User: How does a nanobody hold a protein face crowded with acidic side chains, when that face also carries greasy patches and a few arginines? The target is the polymerase nucleotidyl transferase domain-containing protein from Cyanobacteriota.
Target sequence: MEGSCPPTTSTVAAIRRRKRDQRIVLLRQQASALLMDHPNAHLWLFGSWARGDWDAFSDVDLLAIAPSRGEANRLAEAVLEAGMADDVLALSDQEWQERRTGDDPYWRAIGRDALRLSQP
Starting nanobody: QVQLVESGGGLVQAGGSLRLSCAASGRTSLLKAMGWFRQAQGKEREFVATISLRDGSTYYTNSVKGRFTISRDDATNTVYLQMNSLKPEDTAIYYCAAFYSSRFLYRPSVIDVNYWGQGTQVTVSS

Backbone model:
Amino acid sequence: MEGSCPPTTSTVAAIRRRKRDQRIVLLRQQASALLMDHPNAHLWLFGSWARGDWDAFSDVDLLAIAPSRGEANRLAEAVLEAGMADDVLALSDQEWQERRTGDDPYWRAIGRDALRLSQP
Amino acid sequence: QVQLVESGGGLVQAGGSLRLSCAASGRTSLLKAMGWFRQAQGKEREFVATISLRDGSTYYTNSVKGRFTISRDDATNTVYLQMNSLKPEDTAIYYCAAFYSSRFLYRPSVIDVNYWGQGTQVTVSS
Repeated sequence: MEGSCPPTTSTVAAIRRRKRDQRIVLLRQQASALLMDHPNAHLWLFGSWARGDWDAFSDVDLLAIAPSRGEANRLAEAVLEAGMADDVLALSDQEWQERRTGDDPYWRAIGRDALRLSQP
Repeated sequence: QVQLVESGGGLVQAGGSLRLSCAASGRTSLLKAMGWFRQAQGKEREFVATISLRDGSTYYTNSVKGRFTISRDDATNTVYLQMNSLKPEDTAIYYCAAFYSSRFLYRPSVIDVNYWGQGTQVTVSS
């Protein structure tokens, strides 16, 4: 009796959290496999899936990070070829660090919200 | 890898028109967007126009709206910039750009670009 919560808010939130968690687990498995061929590279999830405000039509947005832009571009190509993400930003390690800690509020928000998909 | 080759630059009088072309070759099926940036002498490279290869949406910097039109020919992997009512302020090297993300197309920065063309000079005389 007392367990009858309004189903709209708390039930929707729990379902959304499970779907997000499942998506992140899948993305981490895909990242692990893909990064075997890309030493010293990293993948980060950003955008609505990372923030938690995604919907059924939201893109999967990834950051491909590597020691150089050339290496980051090669990782971005591999991600897109594998169908892992809809959009990929490719940055060098230095470019990523500068954007995360710089003055651009848009990039500061990405740096705050981004979720690492790869082991350090 | 993607290669971008621009053409169509040149000298034109104020009020005139030019059409720039950018042919993309290589692994072009992964591209999400293409666009144009320009760099005037002594200035930083700035966004001019982009087009989404996913849905055809177009975006322009404010100073060129109503005068410049970006378009594409999917059959030839070519993007065009029709530049009308040209002004001396439009004088610059124009660079084709290609993107693996469509996220920032309405205001992209140079860091968002995955591949650049070699550039083509546009000079507008008064």

Reply: It has to answer two demands at once: positive or hydrogen-bonding groups for the acids, and nonpolar or aromatic surface for the greasy parts. On the target, D59, D61, D86, D87, E77, E81 and E95 supply negative charge, L80, L89, L91, W107 and I110 supply nonpolar surface, and R69 and R99 are positive. The starting binder reaches them mostly through CDR3, with help from CDR1 and CDR2. Everything said here about structure or binding comes from computed models, not from laboratory measurement. Numbering simply counts along each chain, so it is not an antibody scheme.

User: Take trial 1, N114D, in CDR3. How does it fare against the starting design?

Reply: Predicted binding is far weaker, so the starting design stays the reference. N114 hydrogen-bonds to the target's N73 through both its backbone and its side chain. With D114, the model no longer places the binder with confidence. An amide can both donate and accept hydrogen bonds while a carboxylate can only accept, which may be why this near-identical shape fails to substitute.

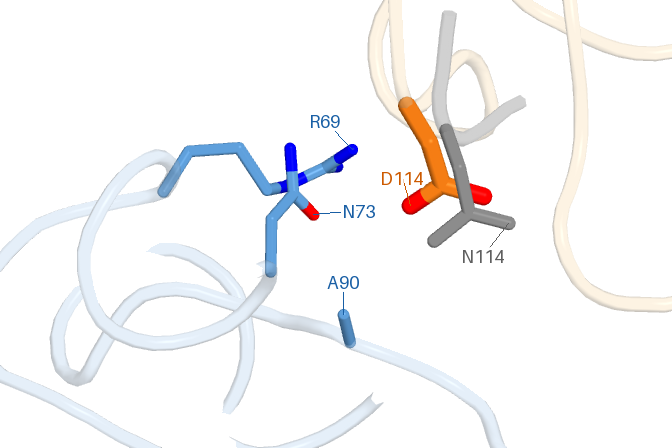
N114D in close-up, old side chain gray and new one orange, with target residues R69, N73 and A90 in blue. Throughout, dashed lines are the polar contacts of just the one model drawn; the discussion ignores those that don't recur across predictions.

User: Trial 2 makes two CDR3 changes, Y100F/I111E. What do they do?

Reply: The pair scores about level with the reference, which is kept. F100 still lies against the target's A76, E77 and L80 and keeps the backbone pairing with V88, but the hydrogen bond to E77 is gone. E111 gives up the backbone bond to R69 and the contacts with L91, E95 and R99, touching only R69, and V113 loses its own backbone bond to R69. Binder D112 gains a salt bridge with R99. Gains and losses may offset each other, but the pair cannot show what either change does alone.

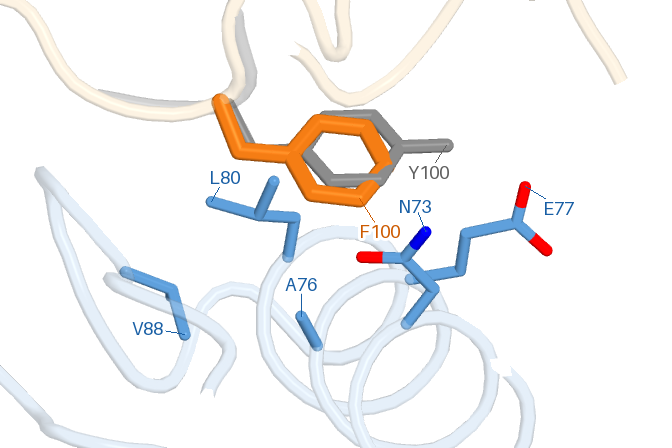
Y100F, with target residues N73, A76, E77, L80 and V88.

User: Trial 3 joins CDR2 to CDR3 with R54Q/Y115A. Does the interface notice?

Reply: Hardly: predicted affinity is about the same, and neither change is carried forward. R54 had salt bridges to the target's D59 and D87, and Y115 a hydrogen bond to E77; Q54 and A115 hold no lasting contact. Y100 also loses its backbone pairing with V88, and I111 its contact with L91. The one gain, a salt bridge from D112 to R99, does not clearly explain why so much loss costs so little.

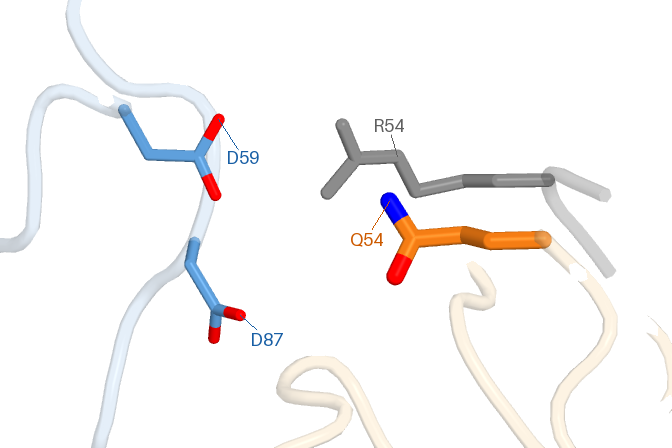
R54Q, with target residues D59 and D87.

User: Trial 4 returns to position 115 in the starting design, with Y115R alone. What happens?

Reply: This variant is predicted to bind more tightly and becomes the reference. Where Y115 made a hydrogen bond to the target's E77, R115 forms a salt bridge with it, and D112 pairs with R99. Opposite charges meeting at E77 are a likely reason for the gain.

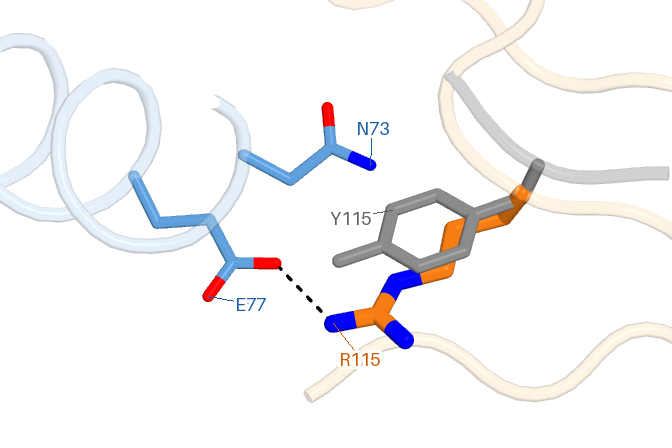
Y115R, with target residues N73 and E77.

User: Trial 5 tests I111V/R115N on that new reference. Better or worse?

Reply: Neither; the two designs score about equally, and the reference keeps I111 and R115. V111, one carbon smaller, retains the backbone bond to R69 and the contact with E95 but loses R99. N115 has no steady partner, so the salt bridge to E77 is gone. The contacts do not explain why that loss goes unpunished, and it leaves some doubt about how much R115 contributes by itself.

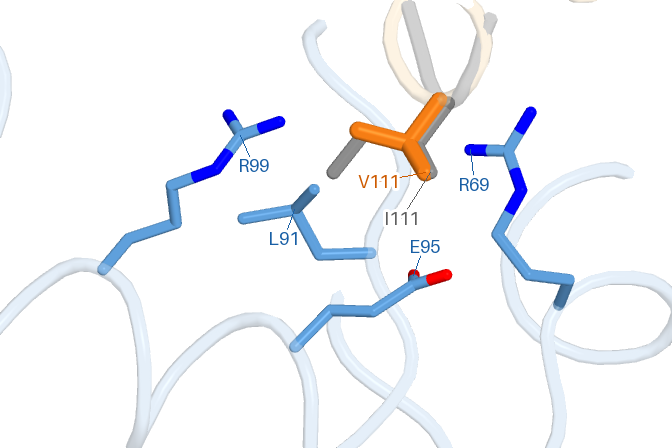
I111V, with target residues R69, L91, E95 and R99.

User: Trial 6 puts arginine in two places, L30R in CDR1 and F104R in CDR3. Does extra positive charge help?

Reply: Not in this pair, which is expected to reduce affinity; L30 and F104 stay. R30 does gain a salt bridge with the target's E81 and still touches L80, though it leaves E77. F104 had lain against L89, W107 and I110, whereas R104 touches only Y106. The bonds from S109 and D112 to R99 also disappear. Swapping an aromatic ring for a charged chain beside nonpolar residues probably hurts, but the trial does not separate the two changes.

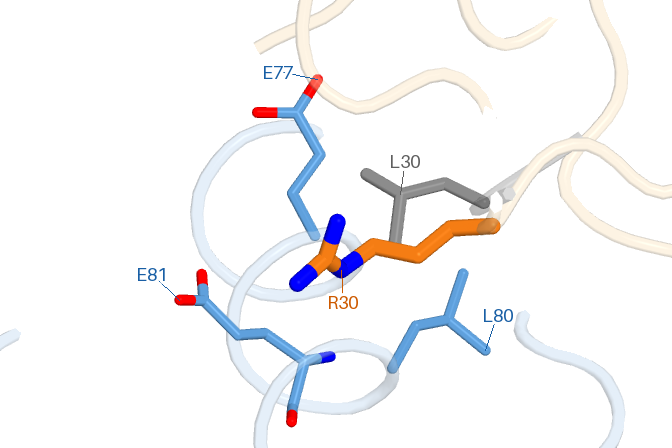
L30R, with target residues E77, L80 and E81.

User: Trial 7 is a single CDR2 change, R54P. What does proline do there?

Reply: Predicted binding is weaker, and R54 remains. Proline has no charge to offer D59 and D87, so both salt bridges vanish, and Y100 loses its backbone pairing with V88. Losing the charge may be part of the cost. It is unlikely to be all of it, since R54Q/Y115A lost the same contacts and came out level against the earlier reference.

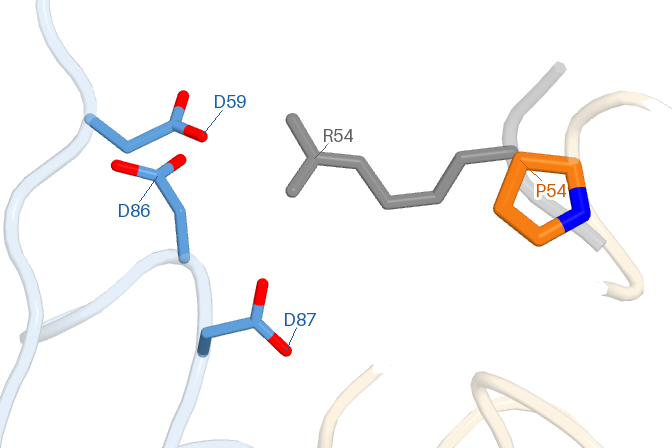
R54P, with target residues D59, D86 and D87.

User: Trial 8 changes Y100 again, this time to valine. How does Y100V compare?

Reply: It scores far below the reference, so Y100 stays. The tyrosine touches E77 and L80, hydrogen-bonds to E77 and pairs with V88 through its backbone. With V100, the model loses confidence in how the binder sits. F100 kept its packing in trial 2, so the aromatic ring, which valine lacks, is the likelier essential feature.

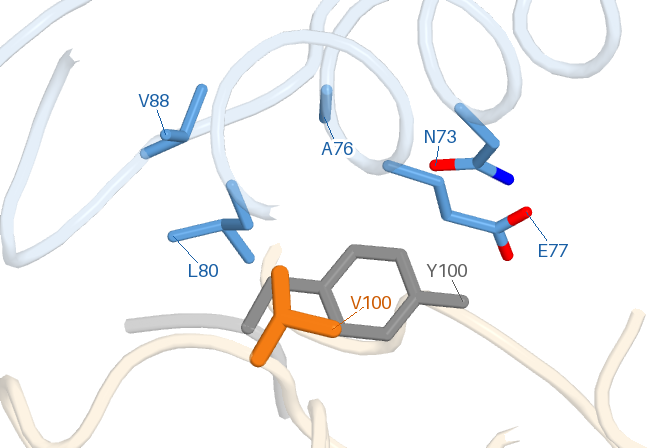
Y100V, with target residues N73, A76, E77, L80 and V88.

User: Trial 9 pairs L30D in CDR1 with S102N in CDR3. What is the result?

Reply: Predicted affinity is lower, and both original residues are retained. L30 rests on E77, L80 and E81; D30 reaches only L80. N102 keeps the backbone bond to D87 that S102 had, while R54 loses its salt bridge to D87. A negative side chain near E77 and E81 is a plausible source of trouble, though the changes were not tested separately.

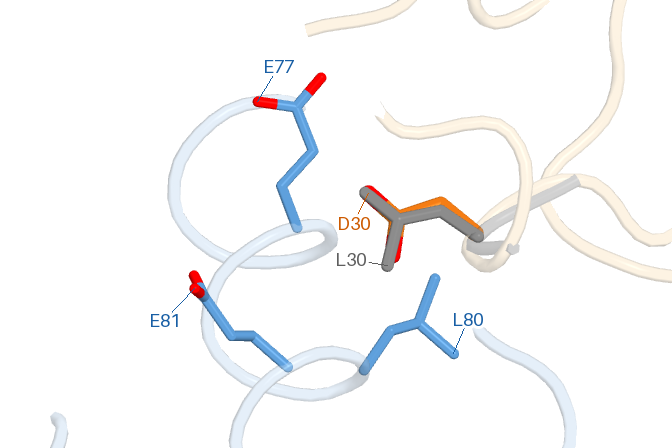
L30D, with target residues E77, L80 and E81.

User: Trial 10 enlarges a small CDR3 residue: S101N. Does the extra amide pay off?

Reply: No, the variant is predicted to bind more weakly, and S101 stays. S101 hydrogen-bonds to the target's D87 and touches D87 and L89. N101 keeps those touches but trades the D87 bond for a side-chain bond to the backbone of V88. On paper that is nearly an even exchange, so the contacts explain little; the bulkier side chain may simply fit less well.

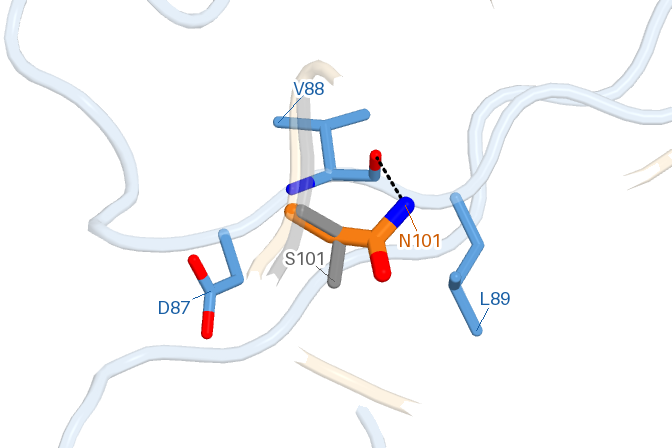
S101N, with target residues D87, V88 and L89.

User: Trial 11 tries S101D at the same place. And here?

Reply: This too scores below the reference, and serine is kept. D101 still touches D87 and L89, but its negative charge now sits close to that of D87 and the hydrogen bond is lost. R103 also loses contact with F46. Repulsion between like charges is a reasonable inference.

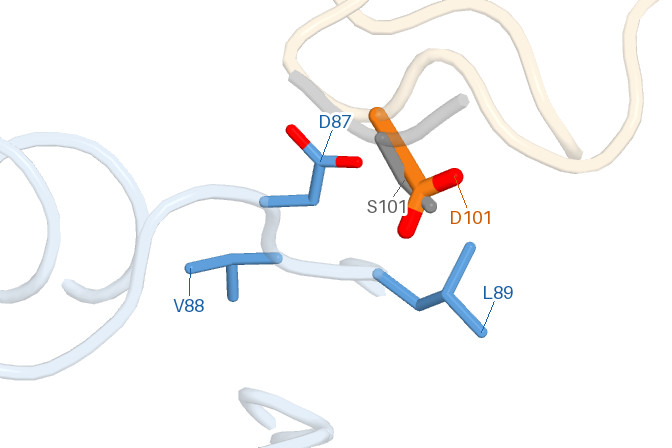
S101D, with target residues D87, V88 and L89.

User: Trial 12 goes back to position 114 with a nonpolar residue, N114L. What follows?

Reply: A large drop in predicted binding, so N114 remains. L114 still rests against the target's N73, but both hydrogen bonds to it are gone. Leucine's side chain cannot hydrogen-bond, and like aspartate it lacks the amide.

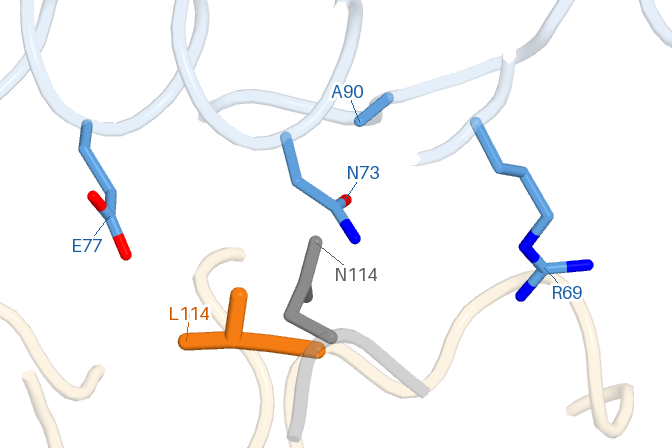
N114L, with target residues R69, N73, E77 and A90.

User: Trial 13 makes two CDR3 changes, R103K/D112Y. How do they score?

Reply: Above the reference: the pair is expected to enhance affinity, and both changes are carried forward. R103 had a salt bridge with D61 and contact with F46; K103 leaves F46 but pairs with both D59 and D61. D112 gives up its salt bridge with R99, and Y112 instead packs on W107 and hydrogen-bonds to it. Binder R107 also gains a salt bridge with D104. Charge pairing and aromatic contact both suit their surroundings, but the credit cannot be divided.

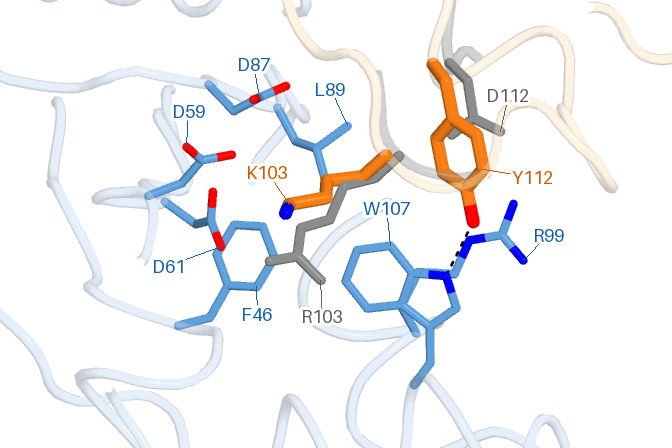
R103K and D112Y, with target residues F46, D59, D61, D87, L89, R99 and W107.

User: Trial 14 tests Y106D/Y112F on the updated reference. Does the new tyrosine need its hydroxyl?

Reply: The pair comes out about even, which leaves that open, and Y106 and Y112 stay. Position 106 has no steady target contact before or after. F112 loses the hydrogen bond to W107 but packs on L89, L91 and W107, while V110 gains a backbone bond to R69. Wider nonpolar contact may make up for the missing hydroxyl.

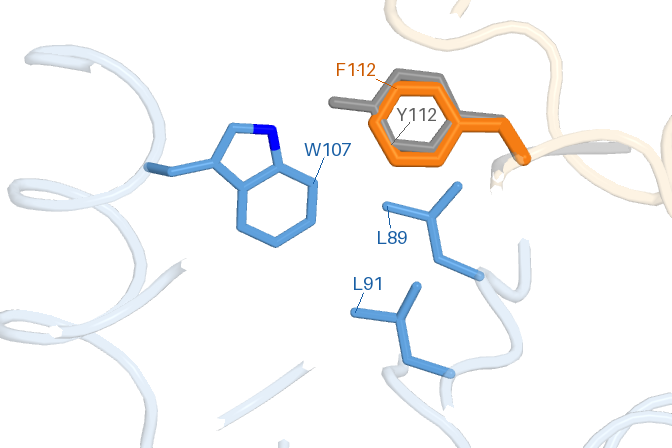
Y112F, with target residues L89, L91 and W107.

User: Trial 15 moves to CDR1 with S29F/K32R. What changes?

Reply: Predicted binding is stronger, and both changes join the reference. S29 had no steady contact; F29 lies against the target's E81. K32 only grazed L80 and D86, whereas the side chain of R32 hydrogen-bonds to the backbone of D86. In exchange, R27 loses its packing on E81 and N114 its backbone bond to N73. The added CDR1 contacts probably outweigh those losses, but the two changes are not separated.

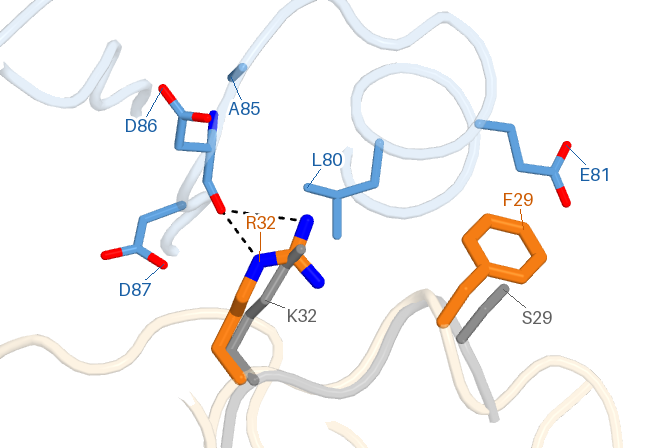
K32R and S29F, with target residues L80, E81, A85, D86 and D87.

User: Which design stands best overall, and what is it made of?

Reply: The reference after trial 15, which carries S29F/K32R/R103K/D112Y/Y115R and is predicted to bind far more tightly than the starting nanobody.
Best design: QVQLVESGGGLVQAGGSLRLSCAASGRTFLLRAMGWFRQAQGKEREFVATISLRDGSTYYTNSVKGRFTISRDDATNTVYLQMNSLKPEDTAIYYCAAFYSSKFLYRPSVIYVNRWGQGTQVTVSS

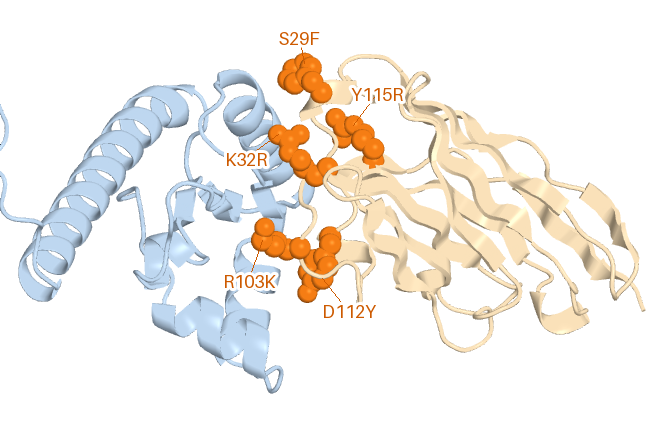
The whole complex, target pale blue and binder pale orange, with the side chains that differ from the start as orange spheres.

User: What, then, does this target want from a binder?

Reply: The predictions favor matching each patch in kind. N114 is the most exacting position: aspartate and leucine both fail badly, so keep the amide facing N73. At 100, keep an aromatic ring against E77 and L80; valine fails, while phenylalanine held level, though only alongside I111E. At 101, keep the small serine beside D87, since both larger replacements score lower and one adds a clashing negative charge.

For the acids, positive side chains look useful: K103 toward D59 and D61, R115 toward E77, R54 toward D59 and D87. The doubts are real, because K103 arrived with Y112, and paired changes removing R115 or R54 came out level, although R54P alone was weaker. More positive charge is not always better, as L30R/F104R shows.

For the nonpolar side, the predictions favor L30 near L80, F104 among L89, W107 and I110, and an aromatic residue at 112 against W107. Charged replacements at 30 and 104 appeared only in weaker pairs, so their separate costs are unknown. F29 and R32 improve CDR1 together, while position 111 seems more forgiving, with valine and glutamate both level in pairs. Above all, avoid placing negative charge against the acidic patch, and avoid giving up N114's amide or the ring at 100.